The starting design was a 121-residue nanobody modelled against the phosphocarrier protein HPr from Bacillota.

Target sequence: MQKLTYKVKKMVGIHARPASALAQFARMYQSDIKLYCQNRCANAKRMVEIMELSIHKDEEILFEICGEDECRVVKALQQYCHSYL

Starting binder: QVQLVESGGGLVQAGGSLRLSCAASGRTDSAFLRGWFRQAPGKEREFVAVVYISSGSTDYAHSVKGRFTISRDNAKNTVYLQMNSLKPEDTAVYYCAVFEISRSLDGSFYWGQGTQVTVSS

Backbone model:
């Protein structure tokens, strides 16, 4: 299992478009990816679940990654977060 | 829209080398990553190599580290995969991919048609 925390900086919130983009990106990986905000959980591969977290700017999010490619996913998500979140 | 055209596949003996090319047409200025995946018969598509466009950093599947190198030529809007020390288990259809995130935050994957690589023993 790998974990990544990140504080959302670049946008007002993770609404439909950013949620869809994140879900599509996450689906390219084999690992299971869970996304937490304020102790609520979403499957990061499912756009609707991400939206239900209601993530806004300056909130801390946590990814939990488990699978054969989990180390690659952590590296990818770090760059994704810095570029878009 | 982005269109991707792979080339450079073929038949090669074990221990040989091939260089795959993926030329992109259309706009790629919103690309987050460009990479290579492969699919052998009866198996799921698997990750091979990636370059992250902003940082220039690369990553590789464990099975190809030290043998394959991803690179790019921005002037030609082309990504390459140099494949050295090829093994029969490298036999697959190789697909290039682009993941873009537009300024409006729409994310999209684009895939090439695939190019066959066959490594004989």
């Amino acid at each position: 299992m790998q974990k990544l925390t990140y504080k959302v900086k670049k946008m007002v919130g993770i609404h439909a478009r950013p949620a869809s983009a994140l879900a599509q990106f996450a689906r390219m990986y084999q690992s299971d990816i869970k996304l937490y905000c304020q102790n609520r959980c979403a499957n990061a591969k499912r756009m609707v679940e991400i939206m239900e977290l209601s993530i806004h700017k300056d909130e801390e999010i946590l990814f939990e990654i488990c699978g054969e490619d989990e180390c690659r996913v952590v590296k990818a998500l770090q760059q994704y977060c810095h570029s878009y979140l | 829209q982005v269109q991707l055209v792979e080339s450079g596949g073929g038949l090669v003996q074990a221990g040989g080398s091939l260089r795959l090319s993926c030329a992109a047409s259309g706009r790629t200025d919103s690309a987050f990553l460009r990479g290579w995946f492969r699919q052998a018969p009866g198996k799921e598509r698997e990750f091979v190599a990636v370059v992250y466009i902003s940082s220039g950093s690369t990553d590789y599947a464990h099975s190809v580290k030290g043998r394959f190198t991803i690179s790019r030529d921005n002037a030609k809007n082309t990504v390459y995969l140099q494949m050295n020390s090829l093994k029969p288990e490298d036999t697959a259809v190789y697909y290039c991919a682009v993941f873009e995130i537009s300024r409006s935050l729409d994310g999209s994957f684009y895939w090439g048609q695939g190019t066959q690589v066959t490594v004989s023993s």

Residues are numbered sequentially along each chain, not by an antibody scheme. The binder lay against a largely helical surface. Its F32, F99 and I101 covered an aromatic patch formed by target F25, Y80 and Y84, while its L33, F37 and F109 gathered around target M28. CDR2 met target R72, A76 and Q79, and CDR3 reached target R17, P18 and Q24. All structures and binding effects here are computed and would need experimental confirmation.

Each design was made from the incumbent, the best design up to that point.

## Design 1: L33→E

With L33→E in CDR1, the binder was predicted to hold the target far more loosely. Leucine had rested against target M28, and the variant could not be placed reliably. Burying a charge beside methionine was probably costly, and leucine was retained.

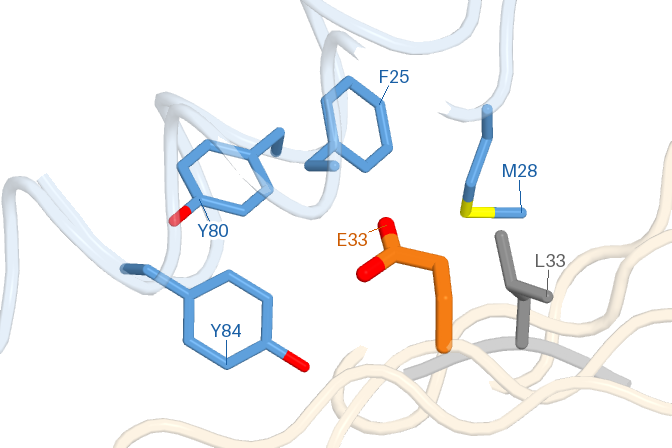
L33→E near target F25, M28, Y80 and Y84, with the old side chain gray, the new one orange and target residues blue. The close-ups each come from a single predicted structure, whose polar contacts are dashed; the text counts only contacts that most of the models share.

## Design 2: Y52→I and F99→L

Introducing Y52→I in CDR2 and F99→L in CDR3 greatly decreased predicted affinity, and neither was kept. Y52 had lain against target A76 and Q79, and F99 against target Q24 and F25. The smaller aliphatic replacements may have covered these surfaces poorly, but no dependable pose emerged, and their effects could not be separated.

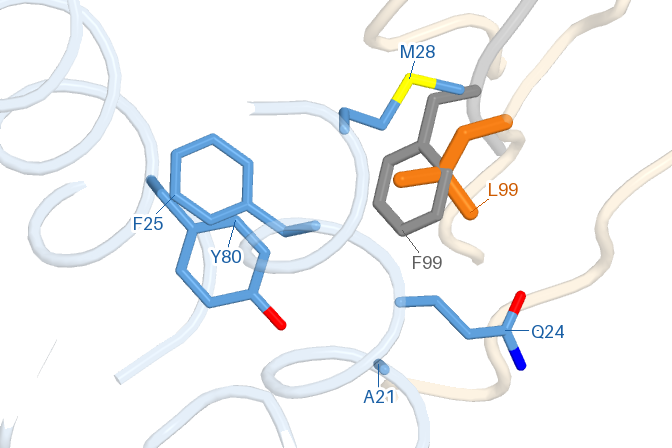
F99→L near target A21, Q24, F25, M28 and Y80.

## Design 3: F32→M, D59→E and F99→N

Owing to F32→M, D59→E and F99→N, one in each CDR, the modelled complex weakened sharply. F32 had contacted target F25, Q79, Y80 and Y84, and D59 target R72. Removing both phenylalanines from the aromatic patch plausibly explained the lack of a well-defined pose. The incumbent stood.

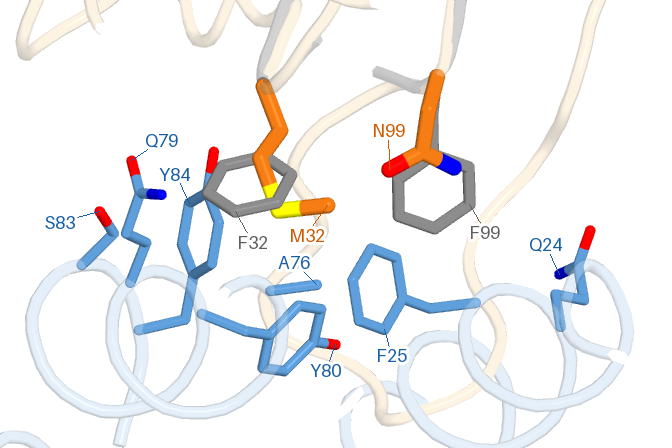
F32→M and F99→N laid onto the earlier pose, near target Q24, F25, Q79, Y80 and Y84.

## Design 4: S108→K

Predicted affinity after S108→K stood about level with the incumbent's. Serine and lysine both only grazed target Q24, suggesting that this CDR3 side chain contributed little. The mutation was not carried forward.

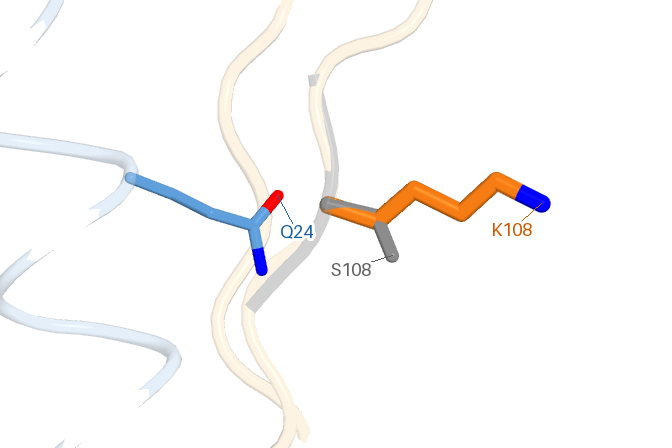
S108→K beside target Q24.

## Design 5: L33→W

With L33→W in place, the binder was expected to bind more loosely. Leucine's contact with target M28 gave way to an uncertain pose. Tryptophan is hydrophobic but much larger, so, taken with the glutamate result, this suggested a site sensitive to both size and polarity. Leucine stayed.

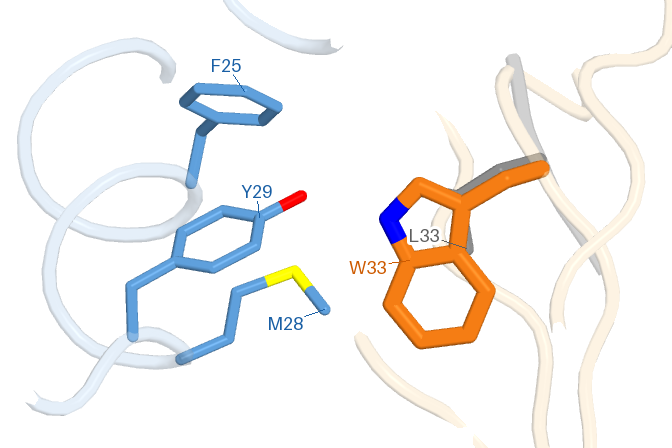
L33→W near target F25, M28 and Y29.

## Design 6: S104→E

Introducing S104→E into CDR3 left predicted affinity essentially unchanged. Glutamate can pair with arginine, but like serine it made only marginal contact with target R17. A nearby opposite charge was apparently not enough, and the incumbent remained.

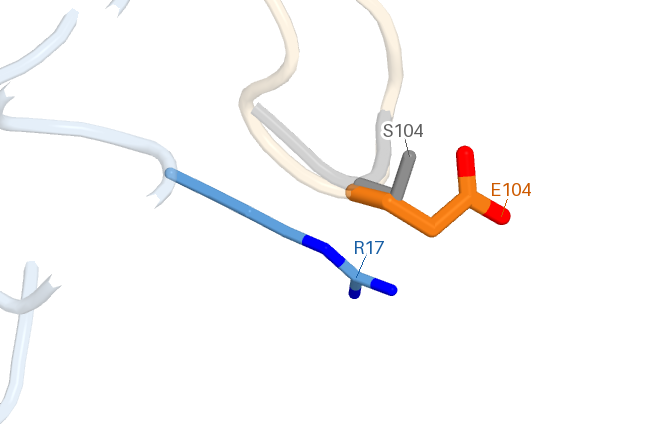
S104→E beside target R17.

## Design 7: F99→I

As a result of F99→I, the computed complex became much weaker. Phenylalanine had lain against target Q24 and F25, whereas isoleucine yielded no trustworthy placement. This isolated mutation suggested that hydrophobicity alone could not replace the flat ring, which was kept.

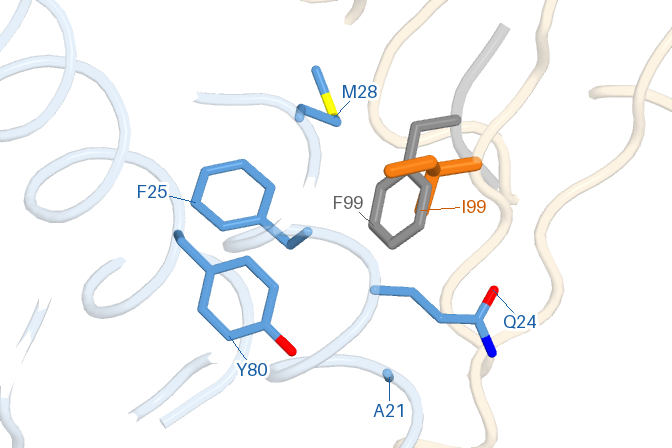
F99→I near target A21, Q24, F25, M28 and Y80.

## Design 8: F32→Y

Computed affinity after F32→Y fell below the incumbent's. Tyrosine still met target F25, Y80 and Y84 but lost target Q79. Binder Y52 also lost target A76, and binder S57 its hydrogen bond to target Q79. Accommodating the hydroxyl may have disturbed neighbouring CDR2, and the mutation was dropped.

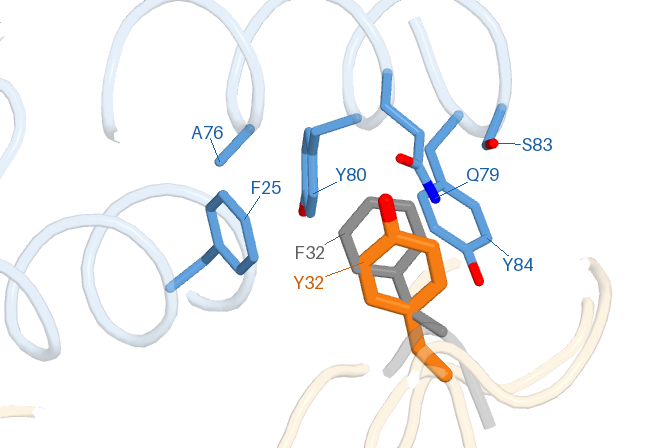
F32→Y near target F25, A76, Q79, Y80 and Y84.

## Design 9: E100→Q and D106→E

Once E100→Q and D106→E were made in CDR3, the binder was predicted to bind more tightly, and this design became the incumbent. Position 100 had no persistent target contact before or after, and E106 gave up aspartate's salt bridge to target R17. The contacts therefore did not explain the gain.

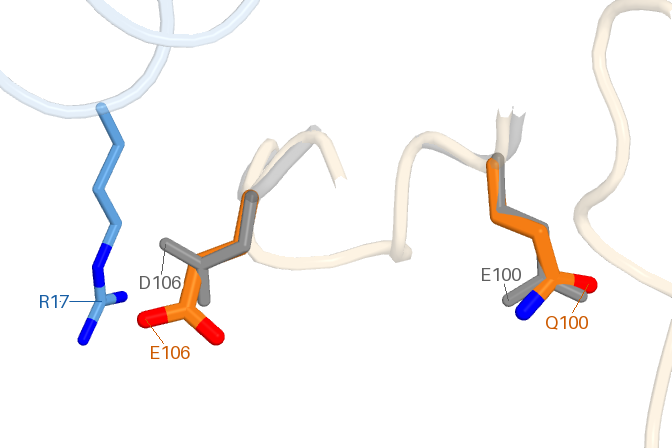
D106→E and E100→Q, shown with target R17.

## Design 10: F32→Y and F99→I

Introducing F32→Y and F99→I together lowered predicted affinity steeply. Both phenylalanines had faced the target's aromatic patch, and without them no convincing pose was found. Each mutation had been unfavorable alone, and combining them in the new background brought no rescue. Both were discarded.

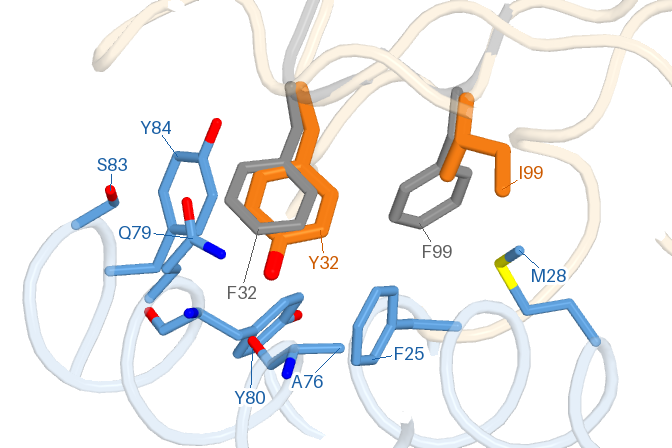
F32→Y and F99→I laid onto the earlier pose, near target F25, M28, Q79, Y80 and Y84.

## Design 11: Y52→F

Owing to Y52→F, the modelled complex strengthened, and the mutation was carried forward. In the incumbent, tyrosine had hydrogen-bonded to target Y29. Phenylalanine lost that bond but still rested on target A76 and Q79. A hydroxyl must shed water to enter an interface, and this bond perhaps had not repaid the cost.

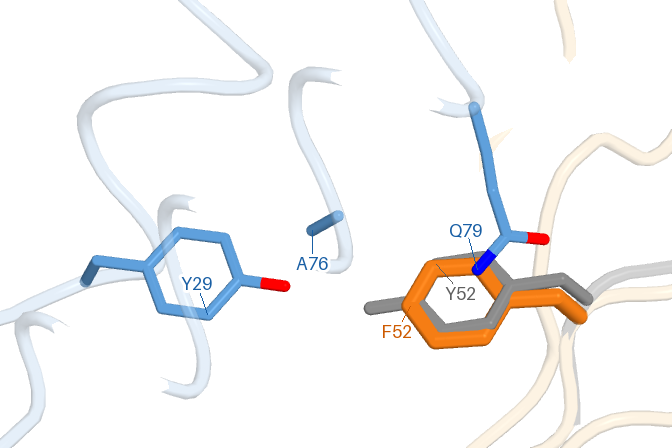
Y52→F near target Y29, A76 and Q79.

## Design 12: L105→P

Predicted affinity after L105→P in CDR3 stood far below the incumbent's. Leucine had touched target P18, whereas proline made no lasting contact. Packing shifted elsewhere too: despite some new contacts, binder L33, F99 and I101 lost target F25, Q24 and Y80, respectively. Proline's restricted backbone may have reshaped the loop, and it was not kept.

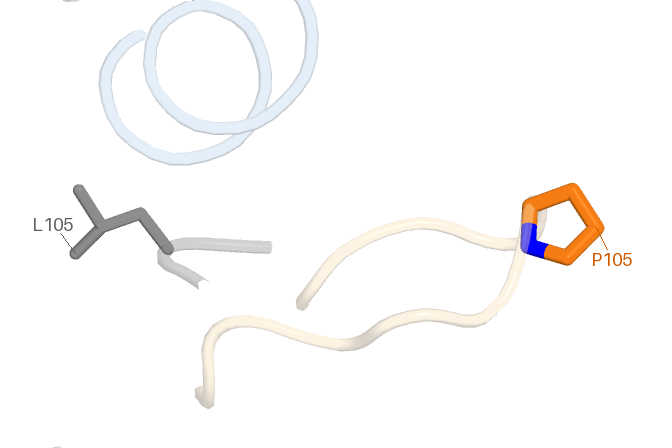
L105→P with the old binder laid onto the new pose and no target residue close enough to draw.

## Design 13: F109→W

With F109→W in CDR3, the binder was computed to grip the target more tightly, making this the incumbent. Tryptophan preserved the contact with target M28, added target F25 and hydrogen-bonded to the backbone of target Q24. Its larger ring and NH donor probably suited this partly polar site. Binder S104 also gained a backbone hydrogen bond to target R17, while binder W111 replaced L33 against target M28.

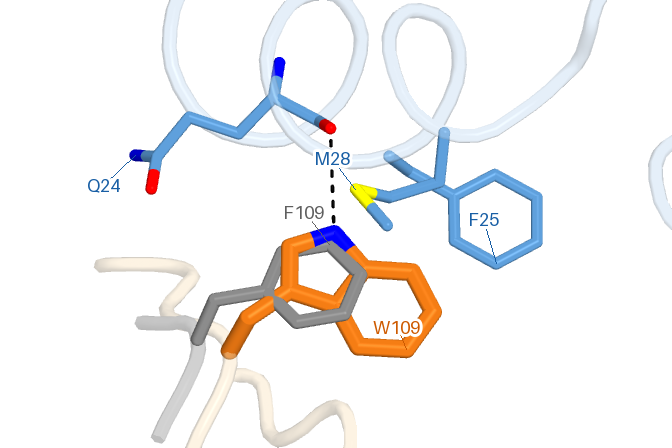
F109→W near target Q24, F25 and M28.

## Design 14: D59→Q, I101→V and L105→G

Introducing D59→Q, I101→V and L105→G increased predicted affinity, and all were adopted. Aspartate had simply rested against target R72, whereas the longer, neutral glutamine also hydrogen-bonded to that residue's backbone and to target Y29. V101 kept target Y84 but lost A21 and Y80, and G105 only skimmed target P18.

The new bonds were a plausible source of the gain, although no mutation was isolated. Tolerance of glycine suggested that proline's penalty had come from its geometry more than from losing leucine.

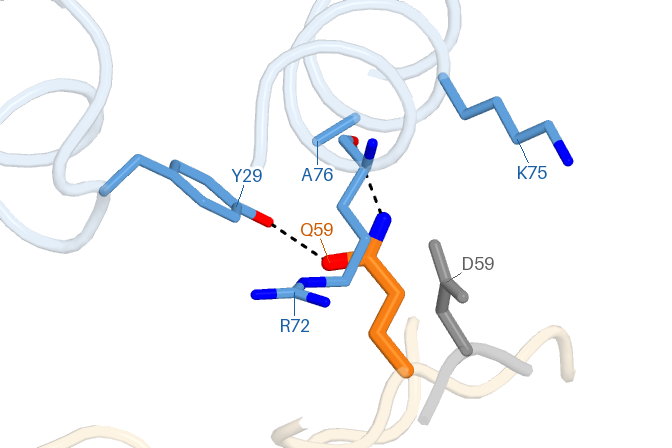
D59→Q near target Y29, R72, K75 and A76.

## Design 15: E106→D

Following E106→D, the modelled complex stayed about as strong as before. Glutamate by now lay against target R17, and aspartate kept that contact while restoring the salt bridge. Competition from water may have limited the bridge's value. Glutamate remained.

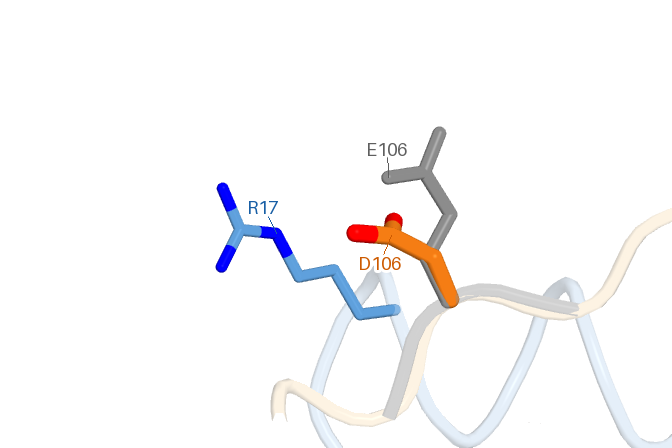
E106→D beside target R17.

## Design 16: S55→D and S104→G

Expected affinity after S55→D and S104→G lay below the incumbent's, and neither was retained. D55 lost serine's hydrogen bond to target Q79, although binder S54 formed one instead. G104 lost the packing and backbone hydrogen bond with target R17. Either loss, or greater loop flexibility, could have been responsible.

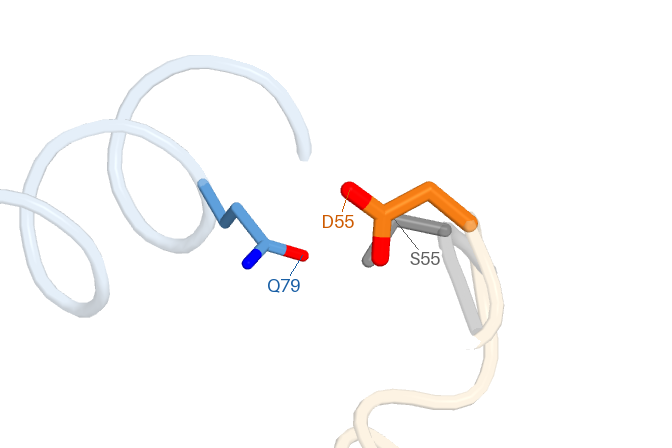
S55→D beside target Q79.

## What the target wants

Design 14 was the best overall, with a confidently modelled interface and predicted binding far better than at the start. It carried Y52→F, D59→Q, E100→Q, I101→V, L105→G, D106→E and F109→W.

Final binder: QVQLVESGGGLVQAGGSLRLSCAASGRTDSAFLRGWFRQAPGKEREFVAVVFISSGSTQYAHSVKGRFTISRDNAKNTVYLQMNSLKPEDTAVYYCAVFQVSRSGEGSWYWGQGTQVTVSS

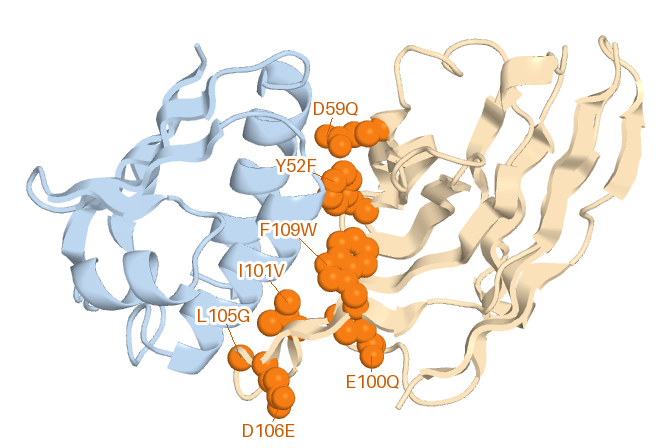
The final complex, with the target pale blue, the binder pale orange and side chains that differ from the start as orange spheres.

The predictions favored a hydrophobic centre: phenylalanines at binder positions 32, 52 and 99 and leucine at 33 around target F25, with framework F37 and F47 against target M28. Tryptophan at binder 109 joined that packing to a backbone hydrogen bond.

Around this centre, the favored design used neutral hydrogen-bonding residues, although their separate contributions were not established: S55 and S57 for target Q79, Q59 for target Y29 and R72, and S104 for target R17. Adding charge at binder 104 or 108, or restoring the salt bridge at 106, brought no predicted benefit. The models disfavored glutamate or tryptophan at binder 33, a ring hydroxyl at 32 or 52, proline at 105, and loss of the aromatic ring at 99.